Tuning a minibinder against an Aminobacter DUF427 protein

The target, a DUF427 domain-containing protein from Aminobacter: MQTGTEELKIRTFDGTVTVTFSDAVIASTTRARVVCVEGEPDVFYIPFEDIYFEMLRAMDKNVHRPDWGMAHFWSVSAVGEAADDFMWAYLAPEPAAAAVANHGAFNPESAGISAVPAEHGIHSTALPDN

The starting binder, a helical design of 71 residues: SRYFAELIAEMYRELAAEYPEHRRSLGAFFSSLMGEFLRLGRGASEEEIEELREELEEEVEEFIEENILPQ

Predicted complex (target, then binder):
């Protein structure tokens, strides 16, 4: 999770982002946003309507982030495996983070995150291949 | 679509502002509601959406009465 208080930059990713856990697909979207915070890795934010909440369970965990608001966390479980702090989201973000309202972000330590640029895309922001 | 995501986020914002000492428990509760109602609302008809909205409001009222308001 990004924790910086520097000016953030938010842009749309032109392509498909897929999130997996233990070979289960947790999310798949063509409408991801990328949040860039100076000095921190870029993070994909995926619209809630493209997330499969069936394998997610809300955690009793909230983390305040200055200028963004409260981050809420979910765990994941599938096929006998589980991970805490798998996804976070800002349900009611402050104005500075309005672009990620109703979007979830995923922990790269436990989530498999794949980003494939659109065919006509000029560049890719995908990790880890570039 | 985004109907329940927007509704649940707004309800959380209003209640967390009214009961700031309960912000953490409200966050956990509304995070669980988000997952539940986004799943239930997928593919739902207009009639089913209205029934789900009523159920959502009942669950929120019950949570407040049981966990927030004095007994």
């Amino acid at each position: 999770m990004q924790t910086g208080t520097e000016e953030l930059k938010i842009r749309t990713f032109d392509g498909t982002v897929t999130v997996t856990f233990s070979d289960a697909v947790i999310a798949s979207t063509t409408r991801a946003r990328v949040v860039c915070v100076e000095g921190e890795p870029d993070v994909f934010y995926i619209p809630f309507e493209d997330i499969y909440f069936e394998m997610l369970r809300a955690m009793d965990k909230n983390v305040h982030r200055p200028d963004w608001g409260m981050a809420h966390f979910w765990s994941v479980s599938a096929v006998g495996e589980a991970a805490d702090d798998f996804m976070w989201a800002y349900l009611a973000p402050e104005p500075a983070a309005a672009a990620v309202a109703n979007h979830g972000a995923f922990n790269p330590e436990s989530a498999g995150i794949s980003a494939v640029p659109a065919e006509h895309g000029i560049h890719s922001t995908a990790l880890p291949d570039n | 679509s985004r109907y329940f995501a927007e509704l649940i986020a707004e309800m959380y914002r209003e209640l967390a502002a009214e009961y700031p000492e309960h912000r953490r428990s409200l966050g956990a509760f509304f995070s669980s509601l988000m997952g539940e109602f986004l799943r239930l609302g997928r593919g739902a008809s207009e009639e089913e959406i209205e029934e789900l909205r009523e159920e959502l409001e009942e669950e929120v009222e019950e949570f407040i009465e049981e966990n927030i308001l004095p007994q």

The site includes the target's Phe48, Phe53, His72, Trp74 and Ala92, with Glu54 and Asn102 nearby. The binder meets it with its first two helices and the loop after them. All structures and outcomes here are model predictions, and experiments might show otherwise. Each round alters the reference, meaning the best design so far. Changed residues always belong to the binder.

Tyr12, in the first helix, rests against the target's His72 and Ala92. What is the expected effect of Tyr12→Thr?

Result: Probably much weaker binding. The model finds no reliable placement for the binder. Threonine is likely too short to replace the ring's contacts.

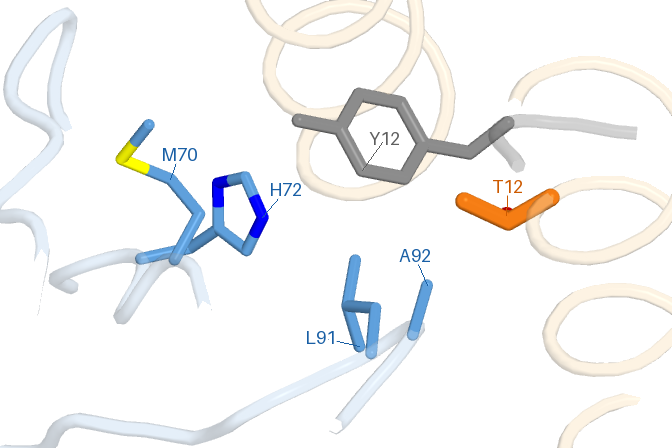
Tyr12→Thr beside the target's His72, Leu91 and Ala92, with the old side chain gray, the new one orange and target residues blue. Dashes in these pictures mark polar contacts in a single prediction; the text counts only contacts that most of the models share.

Arg24, in the second helix, grazes the target's Asp60, Lys61 and Asn62, while Phe63, in the third, makes no lasting contact. Does predicted binding go down after Arg24→Glu + Phe63→Tyr?

Result: No, it rises sharply, and this becomes the reference. Glu24 lies against the target's Asn62 and forms a backbone hydrogen bond with it, while Tyr63 stays off the interface. An acid may suit the neighborhood of the target's Lys61 better than arginine does, but neither change is tested alone.

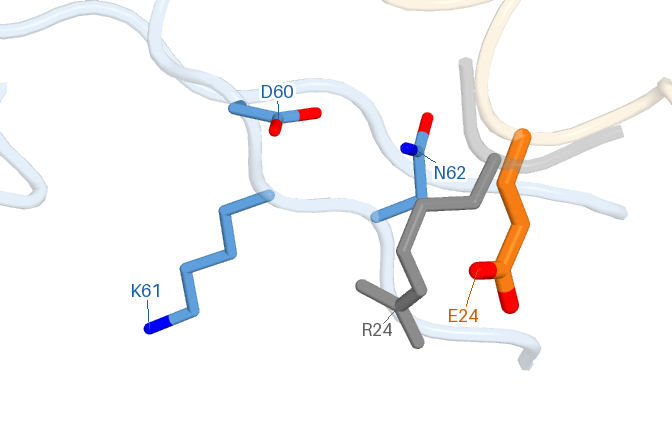
Arg24→Glu near the target's Asp60, Lys61 and Asn62.

Leu38, in the second helix, sits against the target's Phe48 and Phe53. Can the Leu38→Met variant out-bind the reference in the model?

Result: Yes, it can, and it is carried forward. Met38 keeps both rings and reaches the target's Glu49, while the binder's Ala5 gains contact with Phe48. A flexible, unbranched side chain probably fits this aromatic patch more closely.

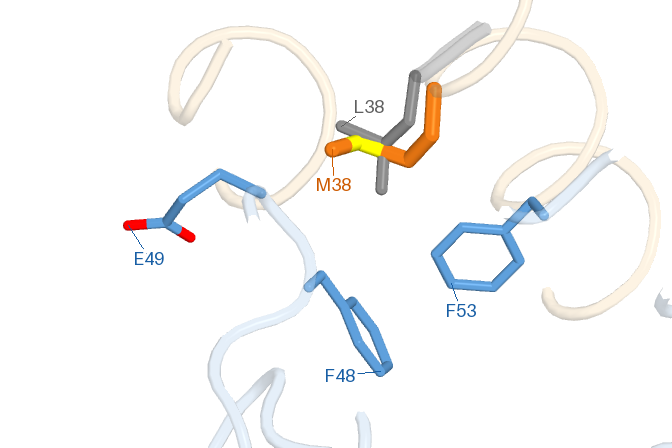
Leu38→Met with the target's Phe48, Glu49 and Phe53.

Ala5, in the first helix, touches the target's Phe48 and Asn102, with a backbone hydrogen bond to the latter. Ala28, in the second, touches the target's Asp60. What would you anticipate from Ala5→Leu + Ala28→His?

Result: A decline in predicted binding. Leu5 trades Phe48 for the target's Glu49 and loses the hydrogen bond. His28 spreads over the target's Ala58 to Asp60 and bonds to Met59's backbone. Either larger side chain may spoil a close approach.

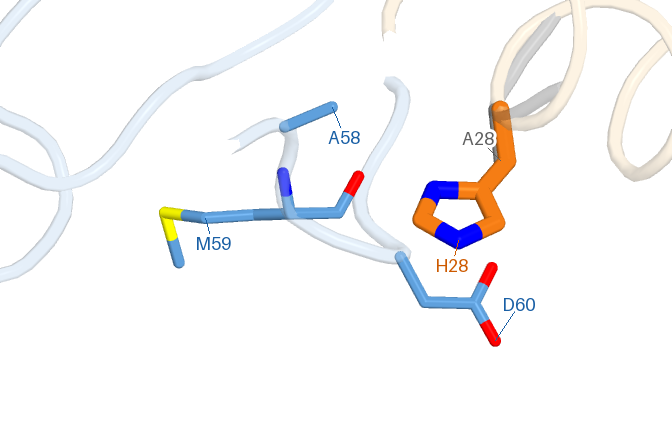
Ala28→His beside the target's Ala58, Met59 and Asp60.

Tyr12 now contacts the target's His72, Leu91 and Ala92, while Phe30, in the second helix, only brushes Leu91. How does Tyr12→Gln + Phe30→Leu compare with the reference?

Result: It probably underperforms by a wide margin. Gln12 retains only Ala92, and Leu30 remains peripheral. Losing the tyrosine ring is the likely cause, although removing Phe30 could also disturb the binder's own packing.

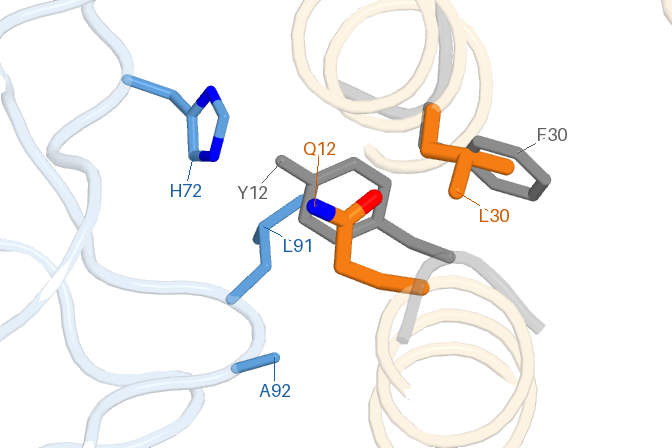
Tyr12→Gln + Phe30→Leu with the target's His72, Leu91 and Ala92.

Ala5 meets the target's Phe48 and Asn102, and Arg13, also in the first helix, leans on the target's Ala92. Could Ala5→Gly + Arg13→Lys give a tighter hold?

Result: No, the predicted hold stays similar, so the reference stands. Gly5 loses Phe48 but keeps the backbone bond to Asn102, and Lys13 still meets Ala92. The alanine methyl group seems dispensable.

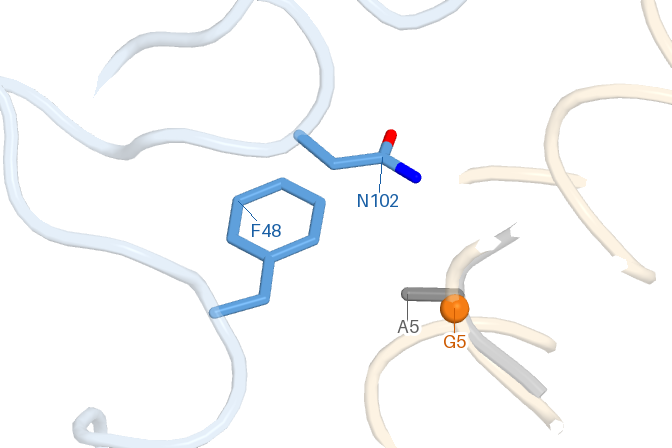
Ala5→Gly near the target's Phe48 and Asn102.

In the second helix, Arg23 lies against the target's Met70 and Ala28 against its Asp60. What is the expected outcome of Arg23→Glu + Ala28→Val?

Result: Probably improved binding, and both changes join the reference. Each residue keeps the same partner, so the contacts do not explain the gain. Valine may fill its space better, or glutamate may offer a more suitable charge.

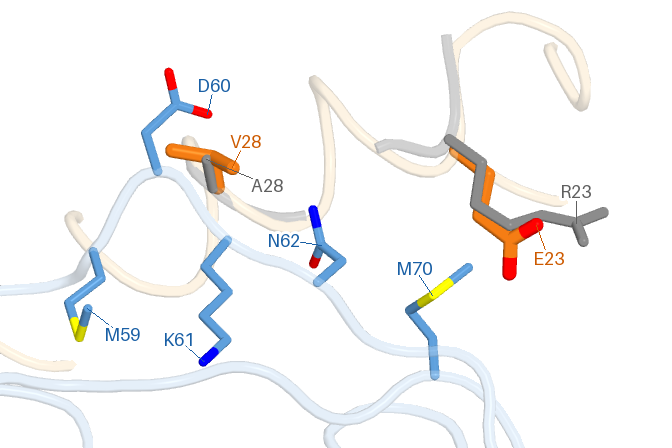
Arg23→Glu + Ala28→Val with the target's Met59 to Asn62 and Met70.

Phe30 skims the target's Leu91, and Gly35, further along the second helix, skims its Phe53. Does computed binding fall with Phe30→Met + Gly35→Asp?

Result: Yes, it falls. Met30 stays marginal, while Asp35 contacts the target's Phe53 and Trp74 and bonds to Ala58's backbone. The binder's Met34 gains Trp74, but Met38 loses the target's Glu49. Burying a charge among aromatic rings may cost more than the added contacts repay, though the loss of Phe30 could contribute.

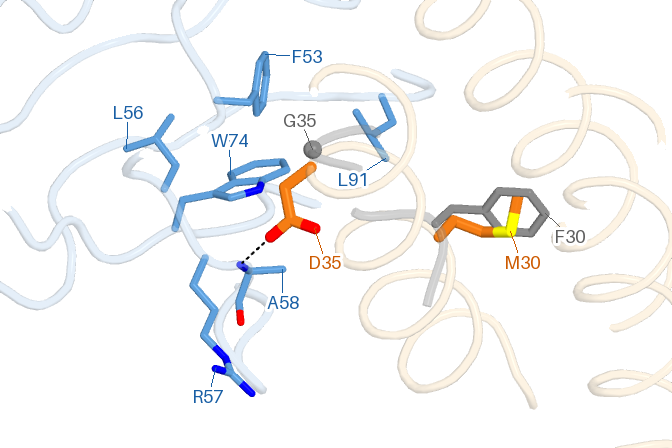
Phe30→Met + Gly35→Asp with the target's Phe53, Ala58, Trp74 and Leu91.

Arg13 touches the target's Ala92. Can Arg13→Lys on its own beat the reference?

Result: No, the prediction is roughly a tie, and arginine stays. Lysine makes the same contact, probably because either long side chain can lay its carbon stem against alanine.

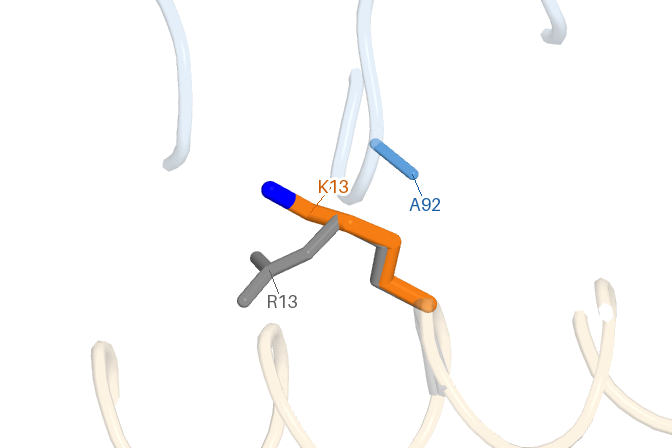
Arg13→Lys beside the target's Ala92.

Tyr12 spans the target's His72, Leu91 and Ala92, and Val28 meets its Asp60. If you tried Tyr12→His + Val28→Tyr, what would you expect?

Result: A steep decline in predicted binding. His12 holds only Leu91, suggesting that a smaller, more polar ring cannot stand in for tyrosine. Tyr28 covers the target's Ala58 to Asp60, but the binder's Glu24 loses its bond to the target's Asn62, perhaps because the added bulk displaces the helix.

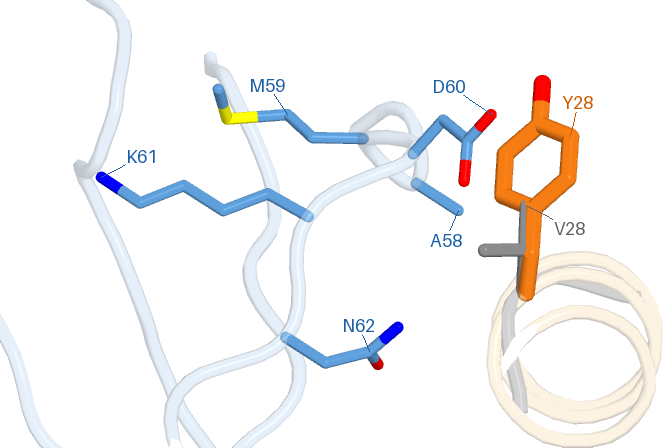
Val28→Tyr with the target's Ala58 to Asn62.

Ser31, in the second helix, sits against the target's Trp74, and Tyr12 has its three usual partners. How does Tyr12→Arg + Ser31→Ala measure up?

Result: It probably underperforms the reference. Arg12 hydrogen-bonds to the target's His72 and keeps Leu91 and Ala92, while Ala31 touches His72 and Trp74. Nearby contacts reshuffle, with the binder's Arg13 leaving Ala92 and Met34 swapping the target's Phe53 for Leu91. Arginine seems to supply tyrosine's reach without its fit, though the two changes cannot be separated.

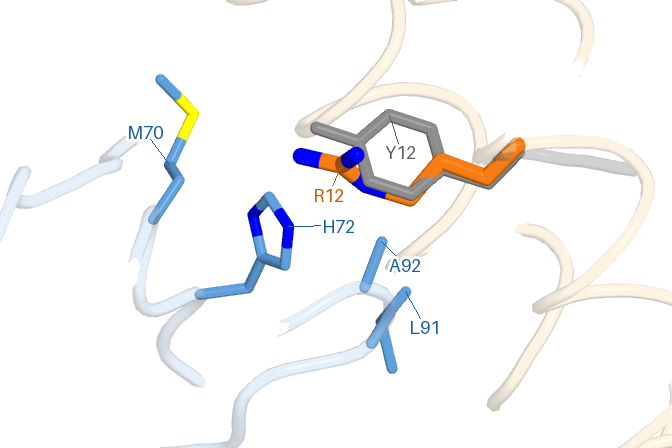
Tyr12→Arg with the target's Met70, His72, Leu91 and Ala92.

Ala9, in the first helix, is just within reach of the target's Leu91 and Asn102. Could Ala9→Trp tighten the hold?

Result: No, the modelled hold is looser. Trp9 contacts the target's Leu91, Ala101 and Asn102 and bonds to Leu91's backbone, yet the binder's Arg42 loses the target's Tyr52. The large ring may wedge the partners apart, so more local contact need not help.

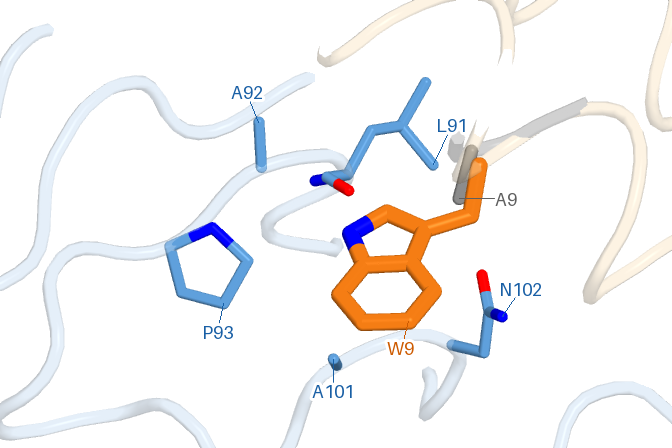
Ala9→Trp with the target's Leu91, Ala101 and Asn102.

Glu24 has its backbone bond to the target's Asn62, and Met34, in the second helix, rests on the target's Phe48 and Phe53. What outcome is expected for Glu24→Asp + Met34→Arg?

Result: Probably greatly diminished binding. Asp24 makes no lasting contact. Arg34 leaves Phe53 and bonds to the target's Asn102 and Leu91 backbone, while the binder's Ala5 loses its grip on Phe48 and its bond to Asn102, and Tyr12 leaves His72. A charge in this nonpolar patch and a shorter acid at 24 are both plausible causes.

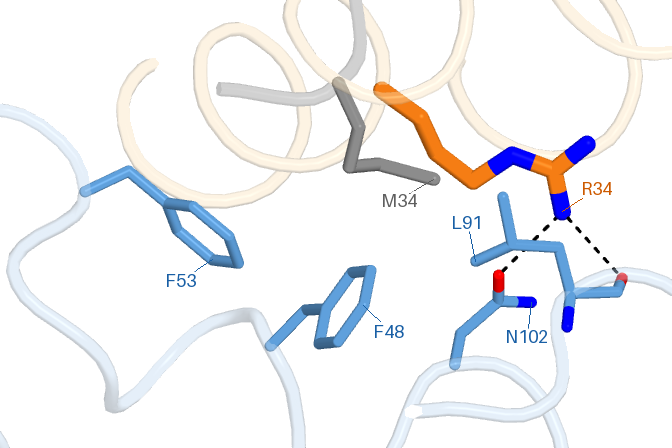
Met34→Arg with the target's Phe48, Phe53, Leu91 and Asn102.

Glu24 bonds to the target's Asn62, and Ser31 touches its Trp74. Does predicted binding drop after Glu24→Trp + Ser31→Arg?

Result: Yes, it drops heavily, and no dependable bound arrangement emerges. Both replacements are much larger and may keep the second helix from settling, although either could be responsible.

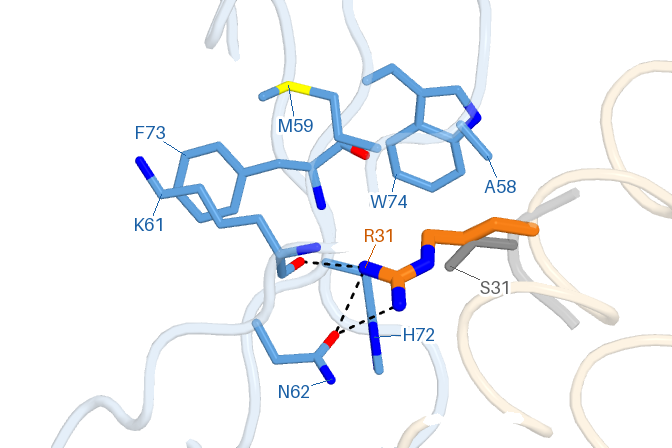
Ser31→Arg near the target's Asn62, His72 and Trp74.

Val28 and Ser31, a turn apart, contact the target's Asp60 and Trp74 respectively. Can Val28→Glu + Ser31→Asn out-bind the reference?

Result: No, it is predicted to fall far short. Glu28 leaves Asp60, perhaps repelled by the like charge, and Asn31 turns to the target's His72 and Met59 backbone. The whole binder shifts, losing its backbone bonds to the target's Asn62 and Asn102.

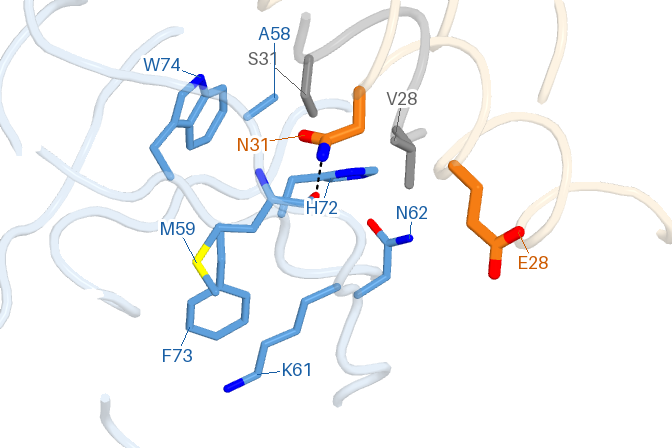
Val28→Glu + Ser31→Asn with the target's Met59, Asn62, His72 and Trp74.

Ala9 brushes the target's Leu91 and Asn102, one turn from where Tyr12 meets His72, Leu91 and Ala92. What would you anticipate from Ala9→Val + Tyr12→Arg?

Result: A large decline in computed binding. Val9 contacts Leu91, but Arg12 now reaches only Ala92, and the binder's Ala5 loses its bond to Asn102. Arginine's earlier contacts evidently depend on its neighbors, and valine may crowd it.

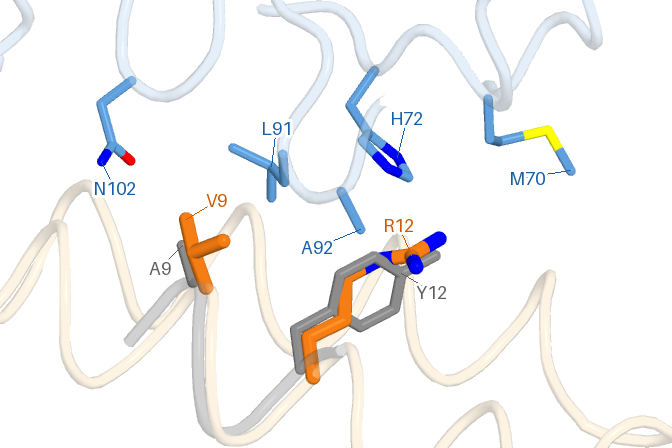
Ala9→Val + Tyr12→Arg with the target's His72, Leu91, Ala92 and Asn102.

Ser1, at the binder's tip, grazes the target's Glu49, and Val28 rests on its Asp60. How does Ser1→Arg + Val28→Leu compare with the reference?

Result: It probably underperforms. Arg1 lies against Glu49 without forming a salt bridge, and Leu28 extends to the target's Lys61 and Asn62. The binder's Arg39 gains the target's Phe53, but Met34 loses it and Met38 loses Glu49. Either change may nudge the methionines out of place.

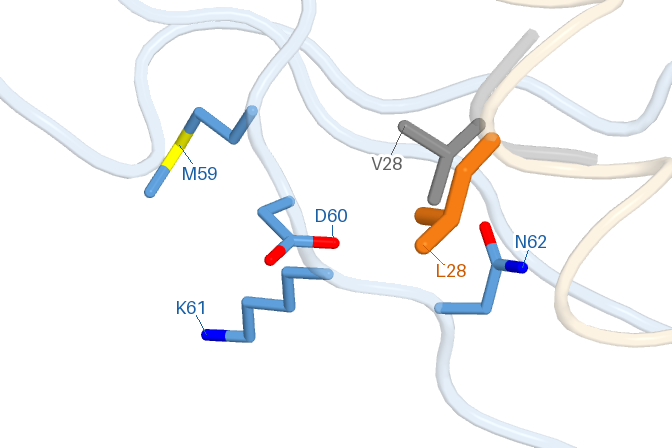
Val28→Leu with the target's Met59 to Asn62.

The best design carries Arg23→Glu + Arg24→Glu + Ala28→Val + Leu38→Met + Phe63→Tyr. It is predicted to bind far better than the start, with a confidently modelled interface.

Its sequence: SRYFAELIAEMYRELAAEYPEHEESLGVFFSSLMGEFMRLGRGASEEEIEELREELEEEVEEYIEENILPQ

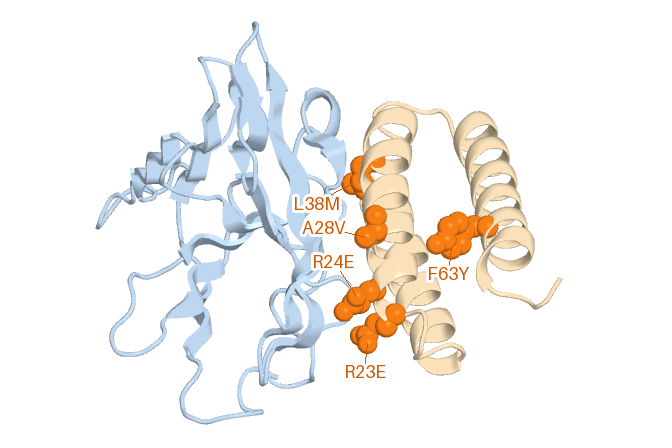
The final complex, with the target pale blue, the binder pale orange and side chains that differ from the start as orange spheres.

The predictions favor tyrosine at binder position 12, spanning the target's His72, Leu91 and Ala92, and flexible, nonpolar methionines at 34 and 38 against the target's Phe48 and Phe53. They favor glutamates at 23 and 24 by the target's Met70 and Asn62, and a compact valine at 28 by its Asp60, though these arrived in paired changes. The binder's Arg42 forms a salt bridge with the target's Glu54 and bonds to its Ile51 backbone, but is never varied. Position 13 accepts arginine or lysine.

Small side chains appear preferable at binder positions 5, 9, 31 and 35, with only position 9 tested alone. The predictions argue against replacing Tyr12 and, more tentatively, against adding bulk at 28 or placing charges at 34 and 35. New contacts seem of little use when they unsettle the existing packing or the backbone bonds to the target's Asn62 and Asn102.